A tyrosine in a loop of yeast IMP3, the U3 small nucleolar ribonucleoprotein protein of Saccharomyces cerevisiae, offers its ring to several side chains of a 120-residue nanobody. IMP3 is our target, and the nanobody is the binder whose variants we compare.

Target sequence: MVRKLKHHEQKLLKKVDFLEWKQDQGHRDTQVMRTYHIQNREDYHKYNRICGDIRRLANKLSLLPPTDPFRRKHEQLLLDKLYAMGVLTTKSKISDLENKVTVSAICRRRLPVIMHRLKMAETIQDAVKFIEQGHVRVGPNLINDPAYLVTRNMEDYVTWVDNSKIKKTLLRYRNQIDDFDFS

Starting binder: EVQLVESGGGLVQPGGSLTLSCAASGFTFSSSNMAWYRQAPGKKRELVAGVFSGGSTYYMDSVKGRFTISRDNAKNSVYLQMNSLRAEDTAVYYCAAVIRYGGSDKFLYWGQGTLVTVSS

Predicted structure:
């Protein structure tokens, strides 16, 4: 016979689950903001709403028959847009969106996070500083907003401003290291 | 010294075609990503098309199917074939190079530009 939990034991389990849920919820958004150096909680909430809107769109499409041309077209357009933005890192199916479209996935598209990943800065905080000081371009445009989101194709066009002290210092350092490290 | 020299701009009627050319020197061309940018009067400069060092290409949505970017590593040259031109394509077109130095650091260079006017 399977042992049945006593009433007070069941209450404690529910209380622990509620406390864990509350800690996870608050810990997760604070943890994300700390990890990605986000000072504005409004950005976190905006990204969370975007994730919810994407999920709702996918759910509305799923109400159509799987063979419906409208459904197939718009599911593919959604997947293509998310891949081009870099929120999806691999070719994915619509069923993957719940796990792959997260606030963290959007945060990883912020310019200072991209710069850190590309090893243009040692820390995300340094990258934020360089951006605010006007040392960074995305494509032709000088970007001074650390909240700027970088698409997959634009990653290759994140560059230092030509006349910055950082450009001169980095070029001197790189010229002294090794020509074989150039791609 | 990095130099990018554009040519081939001019006046053309809507629906017409132009080929822009860019001669590059002063850097390792074959390992650099190349691009065409444009700037219309009163607008911000925008990326039109890119060709990566590996040969894959990128196009902004409004020019897909009409413009073709290509590169010739032997001649250190980049080309933009522009077909089915529209009035909104009127701009100064800039050749650009993304040059990698010291591992991951990248710098953007562009030339003086060449004017394309599409006018009926």
């Amino acid at each position: 016979m399977v042992r049945k939990l006593k009433h007070h034991e069941q209450k404690l389990l529910k209380k622990v689950d509620f406390l864990e849920w509350k800690q996870d919820q608050g810990h997760r958004d604070t943890q994300v903001m700390r990890t990605y150096h986000i000072q504005n909680r409004e950005d976190y909430h905006k990204y969370n709403r975007i994730c919810g809107d994407i999920r709702r769109l996918a759910n509305k499409l799923s109400l159509l028959p799987p063979t419906d041309p409208f459904r197939r077209k718009h599911e593919q357009l959604l997947l293509d847009k998310l891949y081009a933005m870099g929120v999806l890192t691999t070719k994915s199916k619509i069923s993957d969106l719940e796990n792959k479209v997260t606030v963290s996935a959007i945060c990883r598209r912020r310019l200072p996070v991209i710069m850190h990943r590309l090893k243009m800065a040692e820390t995300i905080q340094d990258a934020v500083k360089f951006i605010e000081q006007g040392h960074v371009r995305v494509g032709p445009n000088l970007i001074n907003d650390p909240a700027y989101l970088v698409t997959r194709n634009m990653e290759d066009y994140v560059t230092w401003v030509d006349n910055s002290k950082i450009k001169k210092t980095l070029l001197r350092y790189r010229n002294q290291i090794d020509d074989f490290d150039f791609s | 010294e990095v130099q990018l020299v554009e040519s081939g701009g001019g006046l053309v009627q809507p629906g017409g075609s132009l080929t822009l050319s860019c001669a590059a020197s002063g850097f390792t061309f074959s390992s650099s990503n190349m691009a065409w940018y444009r700037q219309a009067p009163g607008k911000k400069r925008e990326l039109v098309a890119g060709v990566f060092s590996g040969g894959s290409t990128y196009y902004m949505d409004s020019v897909k199917g009409r413009f073709t970017i290509s590169r010739d590593n032997a001649k250190n040259s980049v080309y933009l074939q522009m077909n089915s031109l529209r009035a909104e394509d009127t701009a100064v077109y800039y050749c650009a190079a993304v040059i990698r130095y010291g591992g991951s650091d990248k710098f953007l260079y562009w030339g003086q530009g060449t004017l394309v006017t599409v006018s009926s």

Every structure here is a prediction, and every effect on binding is judged from those computed complexes rather than measured. Residues are numbered sequentially along each chain, without an antibody numbering scheme.

That tyrosine is target Y157, and at the start binder A35, L47, F52 and V98 rest against it. The binder's framework covers target P140, while its third binding loop, CDR3, runs along the strand carrying target T159 and W160. Each trial alters the baseline, meaning the best design so far.

Would Y58F in CDR2, together with L108E in CDR3, help or hurt the interaction? Neither, really, the prediction says. The binder shifts, and F58 leaves target N153 for P140, M154 and Y157. E108 gives up leucine's contact with target T159. The framework's packing on target P140 loosens, but a new salt bridge from binder K44 to target D162 may compensate. Neither substitution is kept.

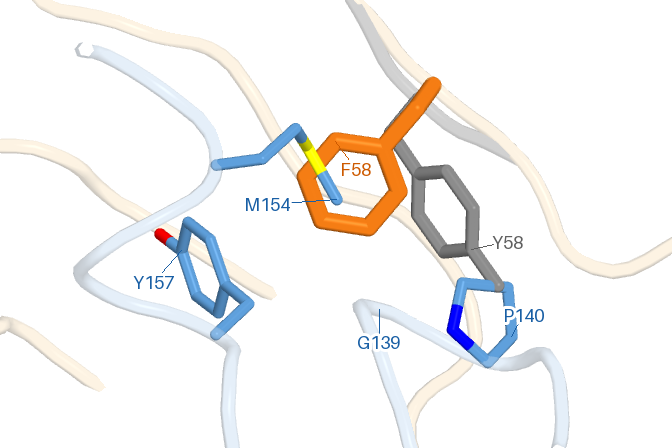
Y58F near target G139, P140, M154 and Y157, with the old binder laid onto the new pose, the old side chain gray, the new one orange and target residues blue. Only one of the repeated predictions is pictured each time, with dashes for its possible hydrogen bonds; the text counts only contacts that most of the models share.

How does Y58S look for binding? Unremarkable, with predicted binding about the same. The small serine only grazes target N153 and Y157, whereas tyrosine rests against N153. The ring therefore seems to contribute little, and the baseline stands.

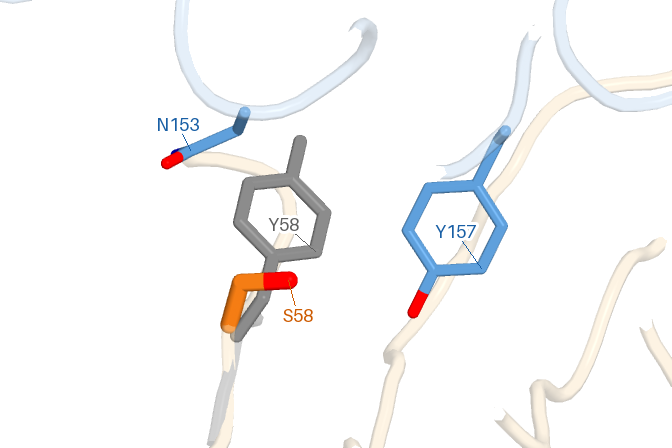
Y58S beside target N153 and Y157.

What does L108W do to binding? It is predicted to impair it severely. Leucine in this CDR3 position lies against target T159, but with tryptophan no reliable complex emerges. The double ring may be too bulky to fit beside the strand, and leucine stays.

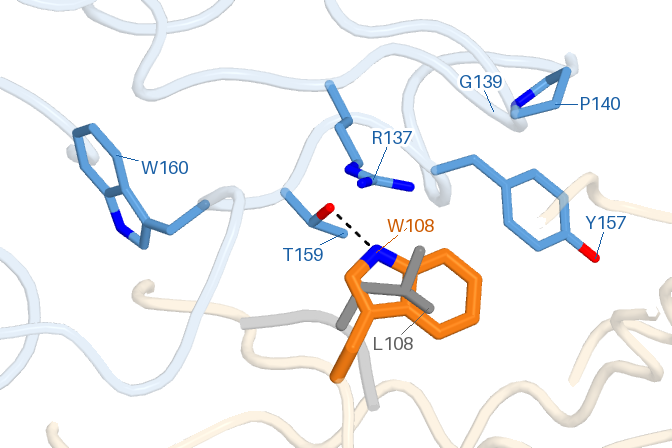
L108W with target R137, G139, P140, Y157, T159 and W160.

Is Y58L likely to strengthen binding? No, it is computed to be roughly neutral. Like serine, leucine trades tyrosine's packing on target N153 for a faint touch on N153 and Y157. A greasy side chain appears to offer no advantage here, and it is not kept.

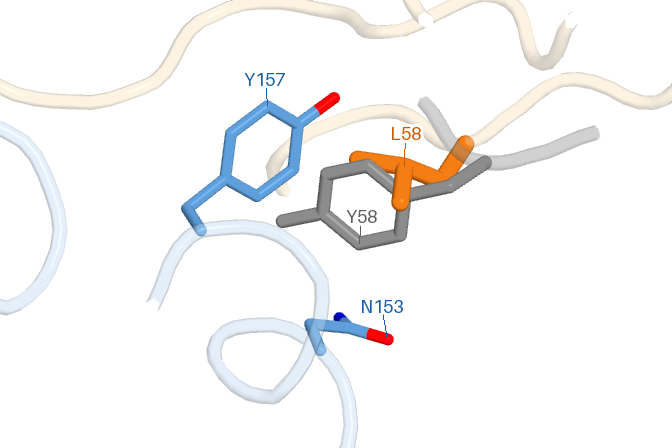
Y58L beside target N153 and Y157.

Would A35Y in CDR1 help or hurt? It is predicted to hurt badly. Alanine's methyl group sits directly against target Y157, and the tyrosine variant cannot be placed with confidence. A large ring probably competes for the space that the target's own ring occupies. Alanine remains.

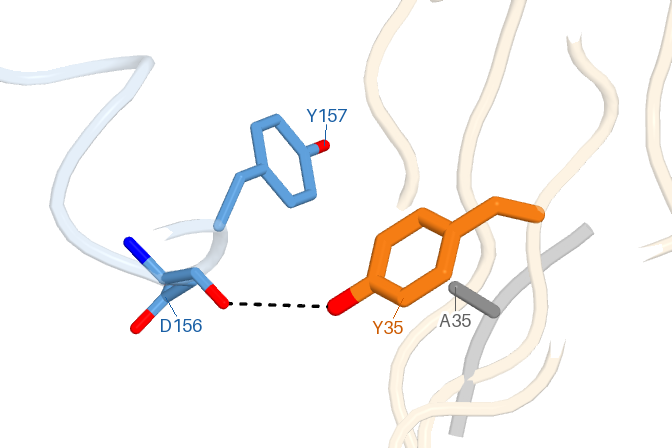
A35Y near target D156 and Y157.

How does K106H in CDR3 look? Poor, as modelled binding deteriorates. Lysine hydrogen-bonds to the backbone of target E155, while its own backbone pairs with that of target W160. Histidine yields no trustworthy arrangement to inspect, but its short, rigid side chain plausibly lacks lysine's reach. The baseline keeps lysine.

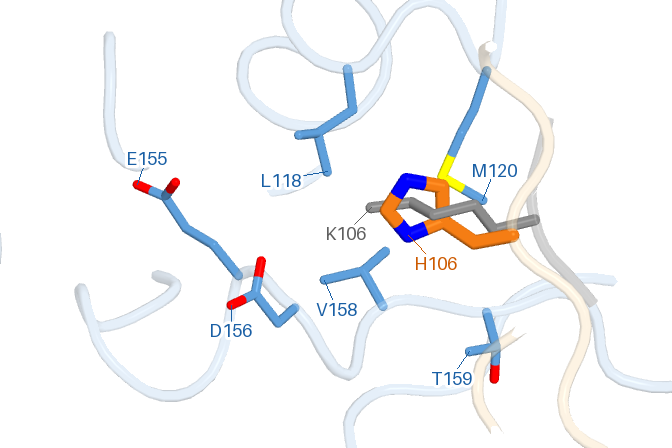
K106H among target L118, M120, E155, D156, V158 and T159.

What does G102D, also in CDR3, do to the interaction? It weakens predicted binding. Glycine's backbone hydrogen-bonds to target R174, and with aspartate the binder finds no dependable placement. An acid near arginine may look attractive, but the loop perhaps needs glycine's flexibility or small size. Glycine stays.

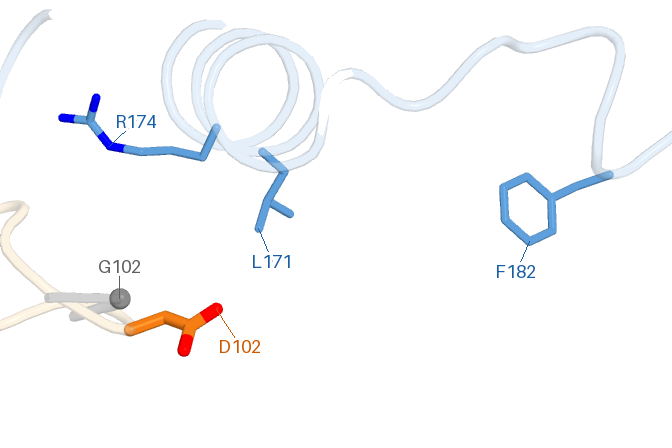
G102D near target L171, R174 and F182.

Are N33T in CDR1 and Y58N in CDR2 likely to strengthen binding together? Yes, the prediction improves. Where N33 only brushes target D156, T33 packs against target Y157, a job that suits threonine's methyl group. N58 retains just a light touch on target N153 and Y157, and binder Y37 gains contact with Y157 as F52 loses it. Neither substitution is tested alone, so the credit belongs to the pair, and both enter the baseline.

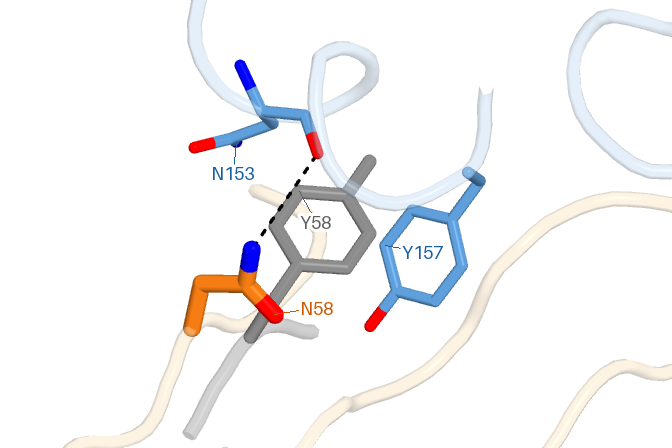
Y58N beside target N153 and Y157.

Would K106R help or hurt? It hurts predicted binding. In this baseline, lysine bonds to the backbone of target V158 and pairs with W160. Arginine preserves both links and adds contacts with target M120, D156 and T159. However, binder A35 and Y37 come away from target Y157, and binder L47 from target M154. Accommodating the broader side chain may cost packing elsewhere, so lysine again looks the better fit and stays.

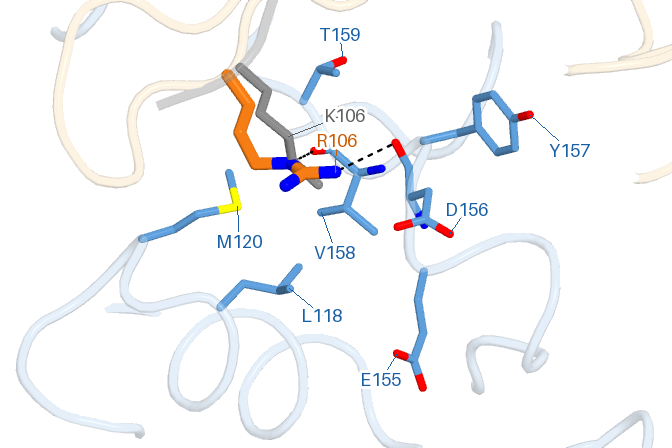
K106R among target M120, D156, Y157, V158 and T159.

How does S104G in CDR3 look for binding? Poor, with a weaker interaction expected. Serine leans on target K119, whereas glycine hardly reaches it or its neighbors. Binder R100 gains a salt bridge to target D156, yet the same packing on target Y157 and M154 disappears as with K106R. In this baseline, serine may help position the loop, and it is retained.

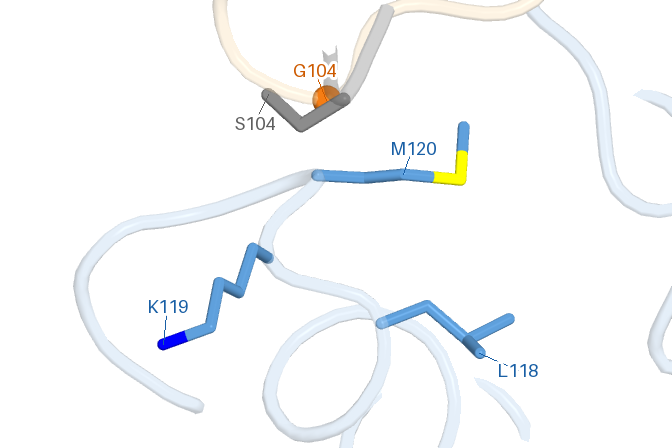
S104G near target L118, K119 and M120.

What does F52N in CDR2 do to binding? It greatly enhances it in the prediction. Phenylalanine presses a nonpolar ring against the charged target D156, while asparagine offers that residue a hydrogen bond. Nearby, binder T33 also meets D156, and binder N58 bonds to target Y157, although A35 and Y37 lose their hold on that ring. A smaller, polar neighbor probably suits the aspartate better. F52N joins the baseline.

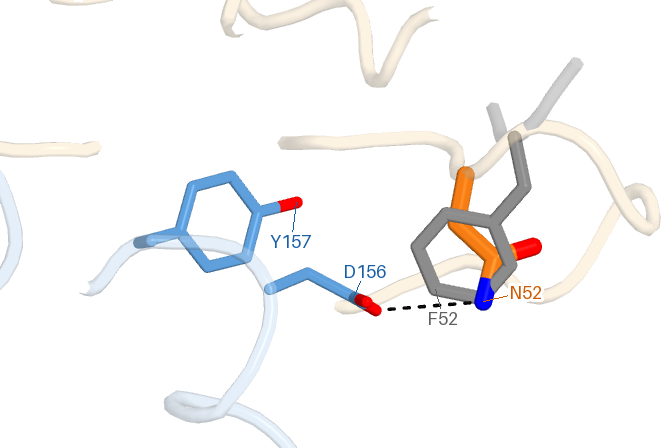
F52N beside target D156 and Y157.

Is V51I, next door in CDR2, likely to strengthen binding? No, the modelled effect is about neutral. Both valine and isoleucine scarcely reach target Y157. Packing by binder A35, Y37 and R45 returns as the hydrogen bonds from N52 and N58 drop out, possibly an even exchange. Valine stays.

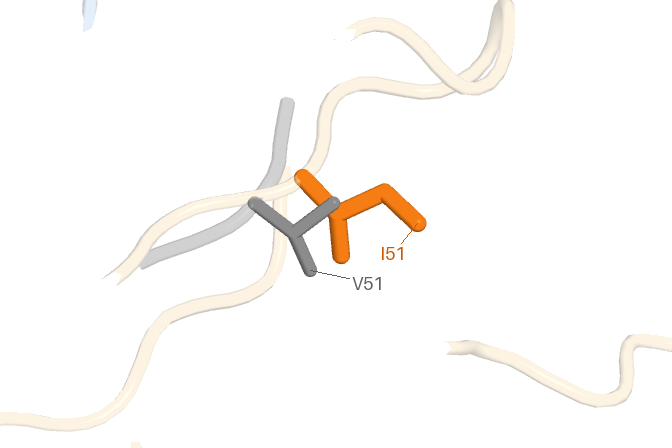
V51I, with no target residue close enough to be drawn.

Would S104G combined with F107Y in CDR3 help or hurt? Neither, as far as the computation shows. Serine now touches target M120 and bonds to R174 and W160, and glycine preserves only the backbone bond to W160. The backbone of binder G103 picks up target R174 instead. Y107 keeps an aromatic ring against target W160 while exchanging K167 for D162. Either the second substitution or the changed baseline could explain why glycine is tolerated this time. The pair is not carried forward.

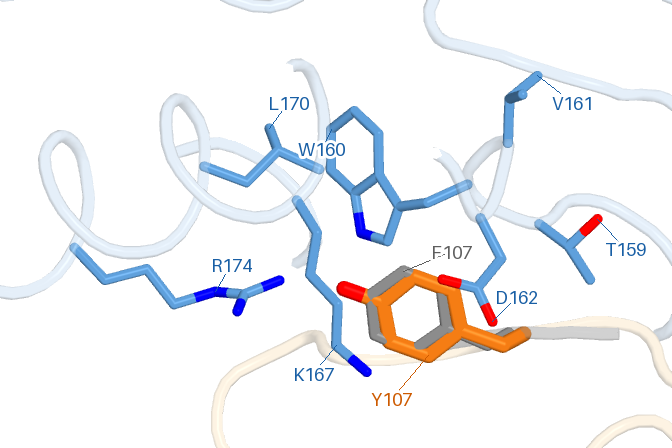
F107Y among target W160, V161, D162 and K167.

How do the CDR3 substitutions R100I and S104L look together? Unremarkable, with little change in expected binding. Arginine's hydrogen bonds to the backbone of target L118 and K119 vanish, and isoleucine finds no lasting partner. L104 replaces serine's contacts with packing on target K119 and R174, whose long side chains offer some nonpolar surface. New contacts between binder D105 and target W160 may offset the losses. The baseline is unchanged.

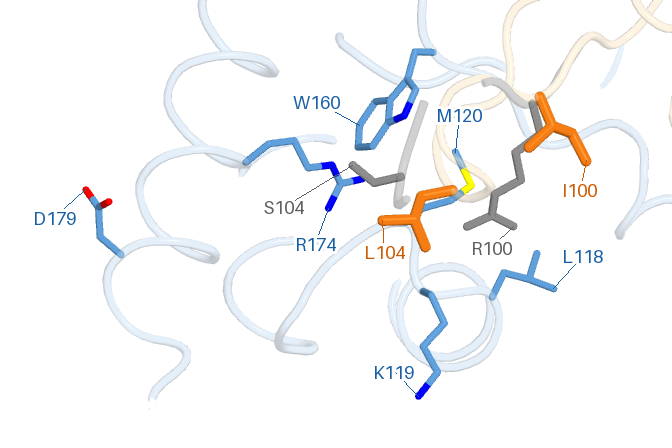
S104L and R100I near target L118, K119, M120, W160 and R174.

What does R100Y do to binding? It enhances predicted binding slightly. Tyrosine forfeits arginine's bonds to target L118 and K119 and makes no steady contact of its own. Binder A35 and Y37 return to target Y157, and binder R45 to target P140, while N52 and N58 lose their hydrogen bonds. A similar exchange accompanies the neutral V51I, so the contacts do not explain this small gain. R100Y is kept.

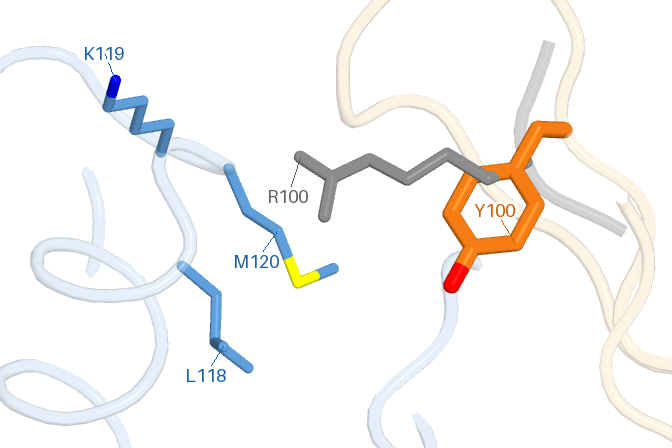
R100Y near target L118, K119 and M120.

The best design overall carries N33T, F52N, Y58N and R100Y, and is predicted to bind far better than the start.

Its sequence is: EVQLVESGGGLVQPGGSLTLSCAASGFTFSSSTMAWYRQAPGKKRELVAGVNSGGSTNYMDSVKGRFTISRDNAKNSVYLQMNSLRAEDTAVYYCAAVIYYGGSDKFLYWGQGTLVTVSS

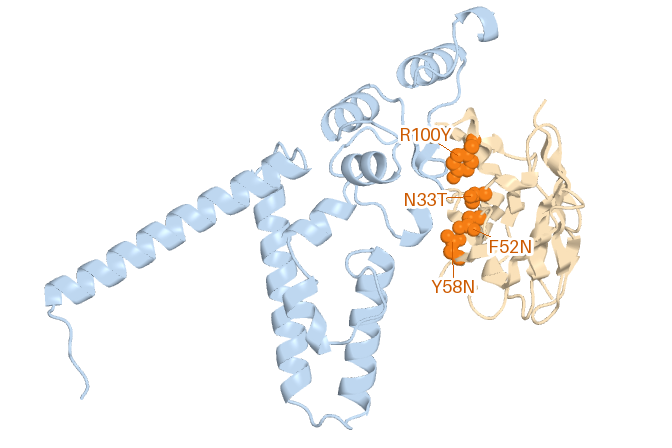
The whole final complex, with the target pale blue, the binder pale orange and the side chains that differ from the start as orange spheres.

So what does this target want from a binder? The predictions favor close packing around target Y157, supplied by compact T33 and A35 alongside Y37, L47 and V98, with framework Y37, R45 and W110 covering target P140. At binder position 52, near target D156, they strongly prefer polar asparagine to phenylalanine. Its hydrogen bond is absent from the final complex, so removing the ring may matter as much as making that bond.

In CDR3, they favor lysine at 106 against the backbone of the target's strand, leucine at 108 on target T159 and glycine at 102. The best design also retains an aromatic ring at 107 on target W160 and a salt bridge from D105 to target R174. Binder position 58 tolerates varied side chains, position 100 seems to need no direct contact, and position 104 depends on context. The substitutions to avoid, by these predictions, are large rings at 35 or 108, aspartate at 102, and histidine or arginine at 106.